# Antibody Fv variants against a Wolbachia BRCT domain-containing protein

The target is a BRCT domain-containing protein from Wolbachia, possibly a single domain of it.

Target sequence: MKHRLKIEPVSANVSNSIFNGKTVVFTGKLSRDRKEMQAEAESLGGIVSSSVSNKTNFVVVGEKPGSKYKKAVELGVKILSEEKWLCLLSS

Starting Fv, with heavy (HC) and light (LC) chains each numbered sequentially: VH: QVQLVQSGAEVKKPGSSVKVSCKASGYTFSSYWMSWVRQAPGQGLEWMGRIRPSSGDTNYAQKFQGRVTITADKSTSTAYMELSSLRSEDTAVYYCARESQDKLNSYFEEYWGQGTTVTVSS VL: QSVLTQPPSASGTPGQRVTISCSGSSSNPSSIEFNWYQQLPGTAPKLLIYDDSKRPRGVPDRFSGSKSGTSASLAISGLQSEDEADYYCAASDIIRETWVFGGGIKLTVL

Predicted complex (target, then binder):
């Protein structure tokens, strides 16, 4: 069952977030609502993008990822499982 | 087979610079980060920095920030490390090492060059 | 993660299990991944363990790694004379994109 969560960033937490200024792309079938995951990343100062480039910091990969995953491998962009991503959010 | 071949030994004077090369073969050069690690005589390993050849992005260890420049030439599959304002404590073996990642989550220095001895003496 | 601390030396006898420690101090331990390297005299380091506990192909299963919070351990079971070497932990921060090596530990096999 999905829950929609509103996460309001605290300005001091955003400036201290390890994701602040990091560009993130989500791809594949994710277990949670994609817009909610994107909003969480943005609340921590992350920049969500719809395409992978050599400026991308992370690609978060769900099940059966497509061309964005292949592009990340090609470019050497860090790839995170959804599980690892969620662990990093909770720290 | 992945292979990293480094330039030959160098003897340098204090205050000068050295540029060590690392030519890669056996893989797609632009797809993997390349790290530089040094080891002074009788001492431990010291990470200096890395480059992502696809973007030219670099990360440097704080100790070397301002003195080290790491570059890559995709057309020759060669990474370079330049260290400036040399002093005697920079005498070391300098290694290039290709990072690998497992499918998703980890970085590690898997393949290493043979090392380049740099001696700084007056 | 700016410093990794290892004891300067350890020893054991053939067949013994030894544990080599590595202590860090990251404020975000979940972003830290530990690697372990063996270095024989006059050679480049050789990877033993990556991602805290994974072994690359060709590394015997008597080498095992673990992580607890900001610290890591390398265990060597069935100690052999050829295990006499220097051992380095290394930590990478997968978000901040930084690396550091421990000071190394000389393992002597008696």
């Amino acid at each position: 069952m999905k829950h929609r969560l509103k996460i309001e960033p605290v300005s001091a937490n955003v400036s201290n977030s390890i994701f602040n200024g990091k560009t993130v792309v989500f791809t594949g079938k994710l277990s949670r609502d994609r817009k909610e995951m994107q909003a969480e990343a943005e609340s921590l100062g992350g920049i969500v993008s719809s395409s992978v480039s050599n400026k991308t910091n992370f690609v978060v990969v769900g099940e059966k990822p497509g061309s964005k995953y292949k592009k990340a491998v090609e470019l050497g962009v860090k790839i995170l499982s959804e599980e690892k991503w969620l662990c990093l959010l909770s720290s | 087979q992945v292979q990293l071949v480094q330039s030959g030994a160098e003897v340098k004077k204090p205050g000068s610079s050295v540029k060590v090369s690392c030519k890669a073969s056996g893989y797609t050069f632009s797809s993997y980060w390349m790290s530089w690690v040094r080891q002074a005589p009788g001492q431990g390993l010291e990470w200096m920095g890395r480059i992502r050849p696809s973007s030219g992005d670099t990360n440097y260890a704080q100790k070397f920030q301002g003195r080290v420049t790491i570059t890559a030439d995709k057309s020759t599959s060669t990474a370079y490390m330049e260290l400036s304002s040399l002093r005697s404590e920079d005498t070391a073996v300098y290694y290039c090492a290709r990072e690998s990642q497992d499918k998703l989550n980890s970085y590690f220095e898997e393949y290493w060059g043979q090392g380049t001895t740099v001696t700084v003496s007056s | 993660q700016s410093v990794l601390t290892q004891p300067p030396s350890a020893s054991g006898t053939p067949g013994q299990r030894v544990t080599i420690s590595c202590s860090g101090s990251s404020s975000n331990p979940s972003s830290i991944e530990f690697n372990w390297y063996q270095q024989l005299p006059g050679t480049a380091p050789k990877l033993l363990i990556y991602d805290d506990s994974k072994r690359p192909r060709g590394v015997p299963d008597r080498f095992s790694g673990s992580k607890s919070g900001t610290s890591a351990s390398l265990a060597i079971s069935g100690l052999q004379s050829e295990d006499e070497a220097d051992y380095y932990c290394a930590a990478s921060d997968i978000i901040r994109e930084t690396w550091v090596f421990g000071g190394g530990i000389k393992l002597t096999v008696l």

Every structure and binding effect described here is predicted by computation rather than measured.

## 1. HC S55H/LC I94L

HC S55H/LC I94L ranks worse than the starting design, which remains the running best. Originally, HC Ser55 rests against target Asn54, and LC Ile94 against target Lys78 and Leu88. The mutant cannot be placed reliably on the target, so its contacts offer no explanation, and neither substitution can be blamed alone.

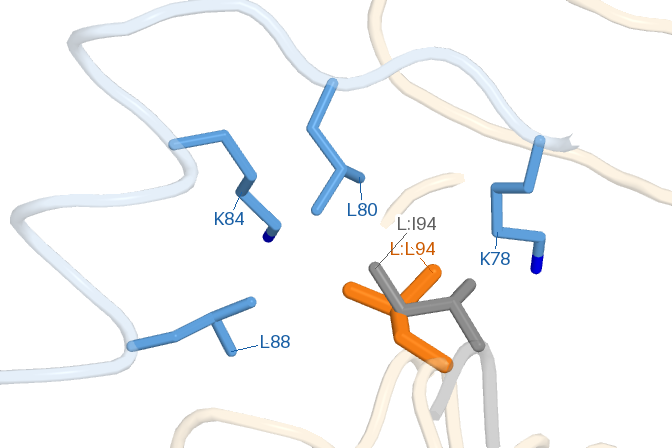
LC I94L, with the old side chain in gray, the new one in orange, and target Lys78, Leu80, Lys84 and Leu88 in blue. The close-ups each come from a single predicted structure, whose polar contacts are dashed; the text counts only contacts that most of the models share.

## 2. HC S55Q

With HC S55Q the ranking is about the same, and the substitution is not kept. In CDR-H2, glutamine preserves the serine's packing against target Asn54 and adds a hydrogen bond to it. Elsewhere, LC Asp51 gains a salt bridge with target Lys84. A longer polar side chain seems to fit here, but the added contacts bring no clear advantage.

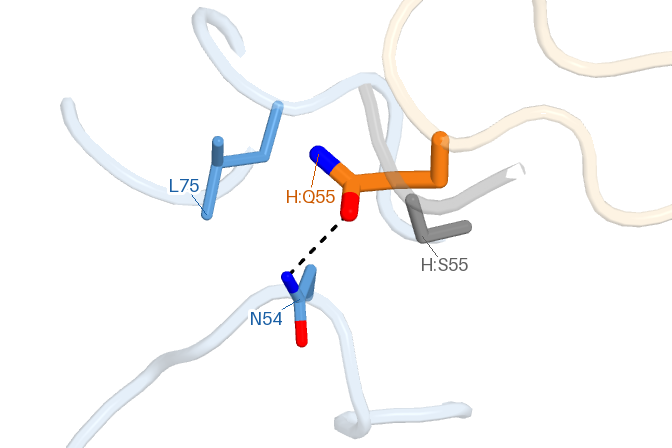
HC S55Q with target Asn54 and Leu75.

## 3. LC E97D

LC E97D improves the modelled interface and becomes the running best. In CDR-L3, Glu97 only grazes target Asn57, whereas Asp97 forms a salt bridge with target Lys78. The charge is unchanged, so the shorter side chain probably positions its carboxylate better in this background.

HC Arg52 also gains a hydrogen bond to the backbone of target Leu75, and LC Asn28 settles against target Ile18. HC Arg50 now lies near target Lys78, a pairing of like charges that the aspartate may help offset.

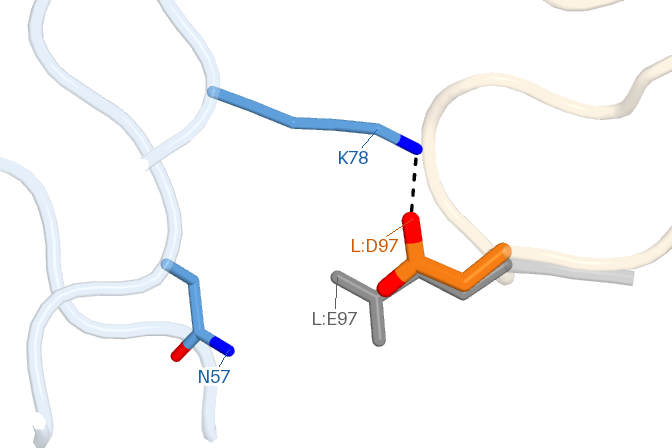
LC E97D with target Asn57 and Lys78.

## 4. HC S54K/N105S

The HC S54K/N105S mutant ranks far worse than the running best and is dropped. HC Ser54, in CDR-H2, hydrogen-bonds through its backbone to target Asn54, and both packs against target Leu75 and bonds to its backbone. Lysine trades all this for a hydrogen bond to the backbone of target Glu74.

In CDR-H3, Asn105 hydrogen-bonds to target Ser81 and lies against target Lys84, while serine instead makes a backbone-to-backbone bond with target Ile79. HC Ser31 and Trp33 also lose their bonds to the target backbone. The long lysine may unsettle a close-fitting region, but its effect is not isolated.

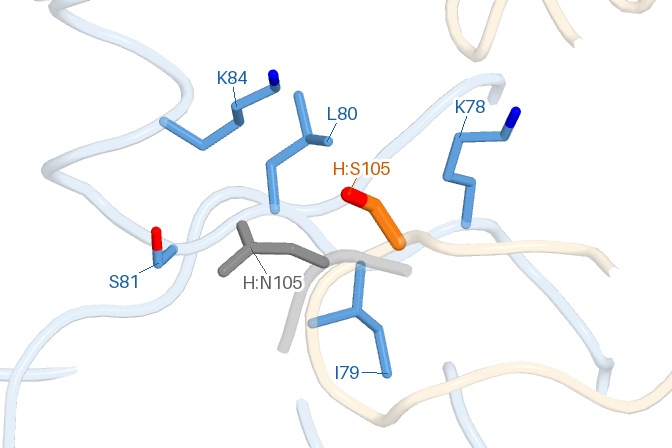
HC N105S with target Lys78, Ile79, Leu80, Ser81 and Lys84.

## 5. HC S30G/LC N28D

Under HC S30G/LC N28D the modelled interface deteriorates sharply, so the running best stands. Beforehand, HC Ser30 in CDR-H1 only brushes target Glu74 and Leu75, and LC Asn28 in CDR-L1 packs against target Ile18. No dependable binding arrangement emerges for the mutant. A more flexible loop or a charge beside a hydrophobic residue could each be costly, but both explanations are conjecture.

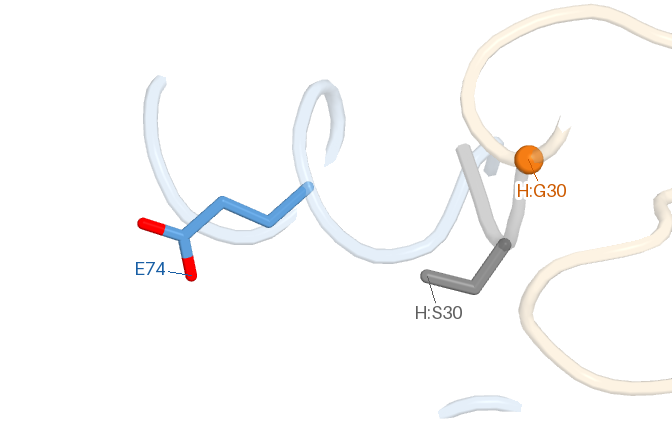
HC S30G with target Glu74.

## 6. HC N105G/LC S92D

HC N105G/LC S92D ranks better, and both substitutions join the running best. HC Gly105 gives up the asparagine's hydrogen bonds to target Ser81 and its packing against target Lys84, bonding to that lysine through its backbone instead. In CDR-L3, Ser92 has no consistent partner, but Asp92 forms a salt bridge with target Lys78.

HC Arg52 gains packing against target Val77, as does LC Ile94 against target Leu88. HC Ser55 leaves target Asn54, and LC Asn28 and Ile95 leave target Ile18. More negative charge near target Lys78 is a plausible benefit, though this mutant cannot separate the two substitutions.

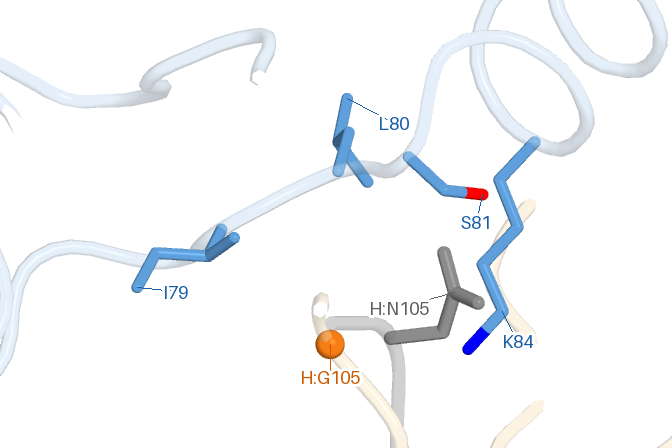
HC N105G with target Ile79, Leu80, Ser81 and Lys84.

## 7. HC G105L

The modelled interface deteriorates with HC G105L, and glycine stays. The backbone hydrogen bond to target Lys84 disappears, and leucine finds no lasting contact in return. Glycine and asparagine both make polar contacts from this position, so a bulky hydrophobic side chain may be a poor match for it.

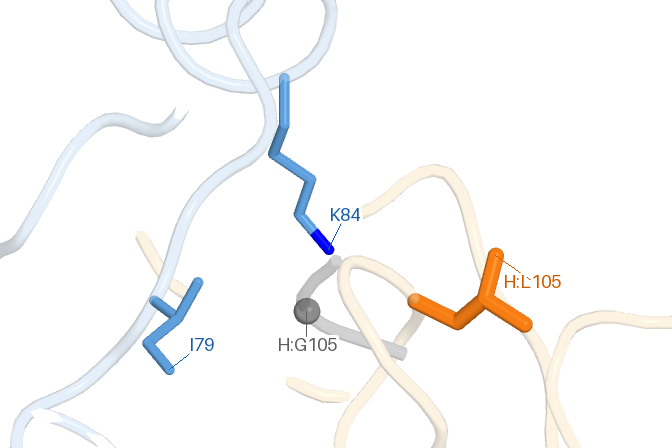
HC G105L with target Ile79 and Lys84.

## 8. HC L104I

HC L104I ranks better and is carried forward. Leucine at this CDR-H3 position makes only glancing contact with target Ile79 and Ser81, and isoleucine merely skims Ser81. The contacts do not explain the gain. Branching closer to the backbone might favor a useful loop shape.

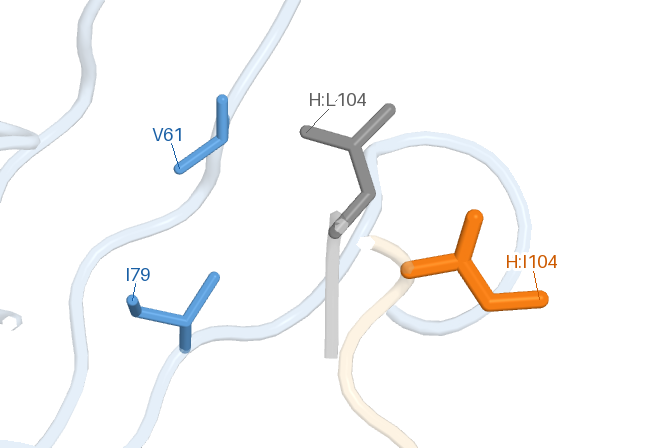
HC L104I with target Val61 and Ile79.

## 9. LC E33W

LC E33W leaves the ranking essentially unchanged and is not adopted. Glu33, in CDR-L1, forms a salt bridge with target Lys84. Tryptophan instead lies against target Glu83, Lys84 and Cys87, while HC Ile104 gains a backbone-to-backbone bond with target Ser81. Lysine offers both a charged tip and a nonpolar stem, so the new packing may roughly compensate for the lost charge pair.

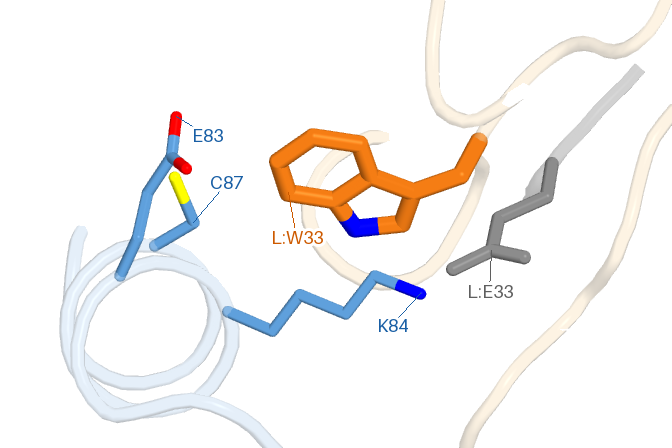
LC E33W with target Glu83, Lys84 and Cys87.

## 10. HC S30D/S31D

HC S30D/S31D ranks far worse, and neither substitution is kept. In CDR-H1, Ser30 lightly touches target Glu74, Leu75 and Gly76, and Ser31 hydrogen-bonds to the backbone of target Glu74. Neither aspartate holds a stable contact.

The disturbance reaches CDR-H2, where HC Arg52 exchanges its bonds to the backbone of target Asn54 and Leu75 for a bond to that of Val73, and HC Ser54 loses its backbone bond to target Asn54. A carboxylate cannot donate a hydrogen bond as serine's hydroxyl does, and repulsion from target Glu74 probably adds to the cost.

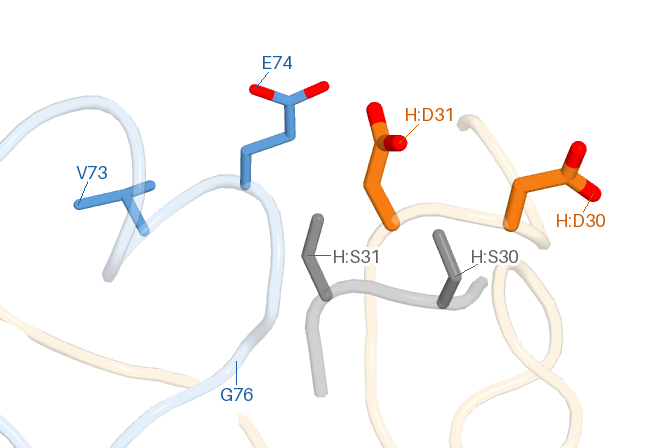
HC S30D/S31D with target Val73, Glu74 and Gly76.

## 11. LC S30G

With LC S30G the modelled interface deteriorates, leaving the running best as it is. Ser30, in CDR-L1, has no persistent target contact, and glycine only just reaches target Leu88. LC Ile95 gains a backbone hydrogen bond to target Lys22, while LC Ile94 loses its packing against target Lys84. The cost seems indirect, perhaps because glycine loosens the light-chain loops.

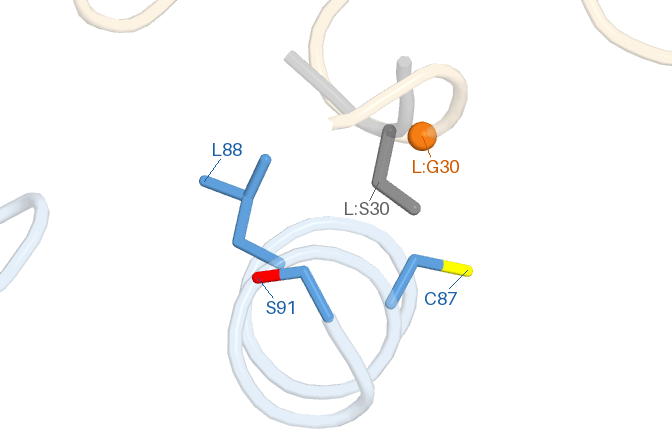
LC S30G with target Cys87, Leu88 and Ser91.

## 12. HC R52Q

The HC R52Q mutant ranks far worse and is set aside. Arg52, in CDR-H2, hydrogen-bonds to the backbone of target Asn54 and Leu75 and lies across target Gly76 and Val77. Glutamine retains only the Leu75 bond and the Gly76 contact. HC Ser54 also loses a hydrogen bond to target Asn54, and LC Asp97 its salt bridge with target Lys78. Arginine's reach and its hydrogen-donating guanidinium group probably let it span target segments that glutamine cannot.

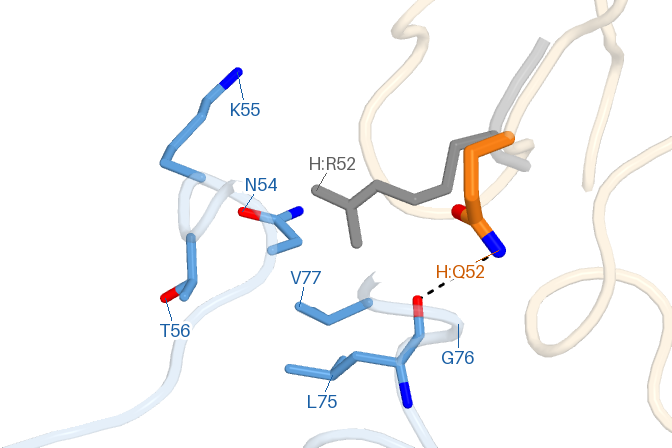
HC R52Q with target Asn54, Lys55, Thr56, Leu75, Gly76 and Val77.

## 13. LC R96F

LC R96F ranks about level with the running best, so arginine is retained. Either side chain at this CDR-L3 position has only marginal contact with target Ile18. That may be why exchanging a positive charge for an aromatic ring matters so little.

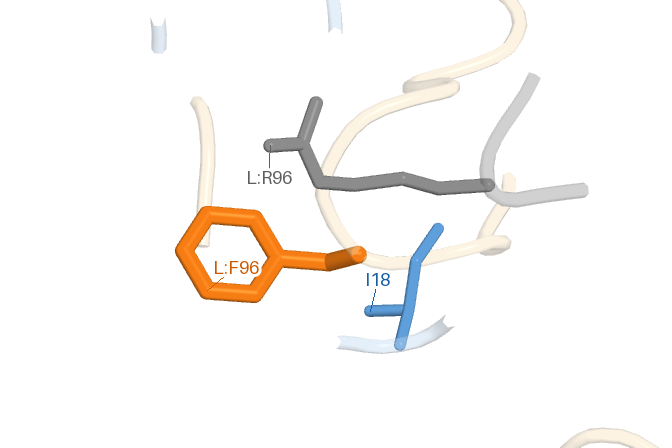
LC R96F beside target Ile18, with the old binder superimposed on the new pose.

## 14. HC G105N

Restoring asparagine with HC G105N makes little difference to the ranking, and glycine remains. In place of glycine's backbone bond to target Lys84, asparagine packs against that lysine, hydrogen-bonds to target Ser81 and pairs backbones with target Ile79.

Elsewhere, HC Ile104 gains packing against target Ile79, LC Ser31 bonds through its backbone to target Lys84, and LC Ile94 shifts from target Lys84 to Phe58. HC Ser54 loses a bond to target Asn54, and LC Asp97 its bridge to target Lys78. The even result hints that LC S92D drives the gain in mutant 6, although the background now differs at HC position 104.

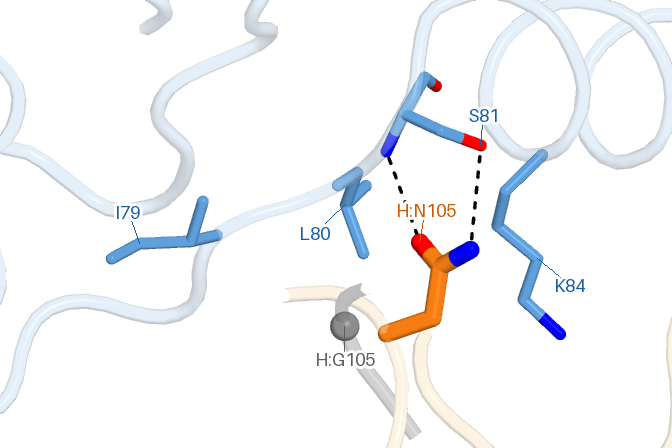
HC G105N with target Ile79, Leu80, Ser81 and Lys84.

## 15. HC W33G/LC D97E

HC W33G/LC D97E ranks about the same and is not carried forward. In CDR-H1, Trp33 hydrogen-bonds to the backbone of target Gly76, whereas glycine makes no regular contact. LC Glu97 loses the aspartate's salt bridge and only brushes target Asn57 and Lys78. HC Arg52 also loses its hold on target Leu75 and Gly76.

These losses do not account for the level ranking. HC Arg50 no longer sits close to target Lys78, so reduced repulsion may compensate, but the substitutions' separate effects are unresolved.

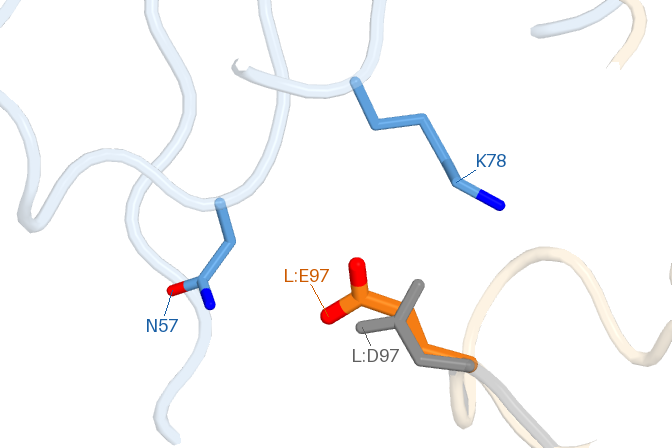
LC D97E with target Asn57 and Lys78.

## The final design and what the predictions favor

The overall best is mutant 8, which carries HC L104I/N105G and LC S92D/E97D. It ranks far better than the start, and its interface is predicted with moderate confidence.

Final sequence: VH: QVQLVQSGAEVKKPGSSVKVSCKASGYTFSSYWMSWVRQAPGQGLEWMGRIRPSSGDTNYAQKFQGRVTITADKSTSTAYMELSSLRSEDTAVYYCARESQDKIGSYFEEYWGQGTTVTVSS VL: QSVLTQPPSASGTPGQRVTISCSGSSSNPSSIEFNWYQQLPGTAPKLLIYDDSKRPRGVPDRFSGSKSGTSASLAISGLQSEDEADYYCAADDIIRDTWVFGGGIKLTVL

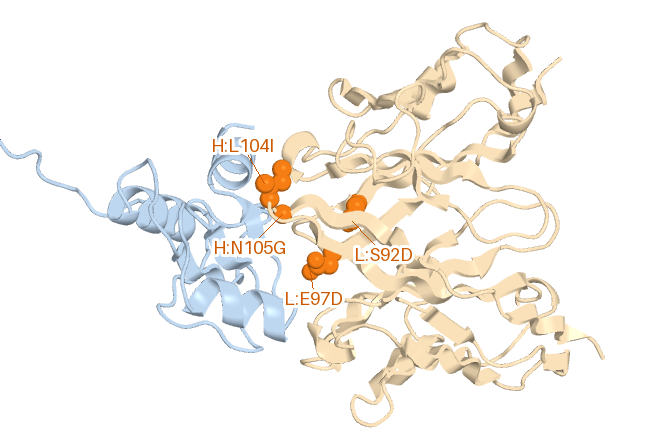
The whole final complex, with the target in pale blue, the binder in pale orange and side chains that differ from the start as orange spheres.

The predictions favor heavy-chain hydrogen-bond donors facing target Asn54 and the backbone from Glu74 to Gly76. The clearest case is the long arginine at HC 52. Small serines at HC 31 and 54 also appear to suit the site, though that evidence comes from paired substitutions. HC Tyr107, which is never varied, lies against target Lys78 and bonds to the backbone of target Ile79. Nearby, isoleucine is preferred to leucine at HC 104, and glycine or asparagine suits HC 105.

On the light chain, the predictions favor short acidic side chains near target Lys78. LC Asp97 bridges to it in the final model, and LC Asp92 may help, although its own bridge is not among that model's main contacts. Target Lys84 accepts either glutamate or tryptophan at LC 33, while LC Ile94 and Ile95 supply nonpolar packing against target Lys84 and Leu88, respectively.

The predictions disfavor glutamine at HC 52, leucine at HC 105, glycine at LC 30, and paired aspartates at HC 30 and 31 beside target Glu74. They also argue against HC S54K/N105S, HC S30G/LC N28D and HC S55H/LC I94L, without showing which member of each pair is responsible.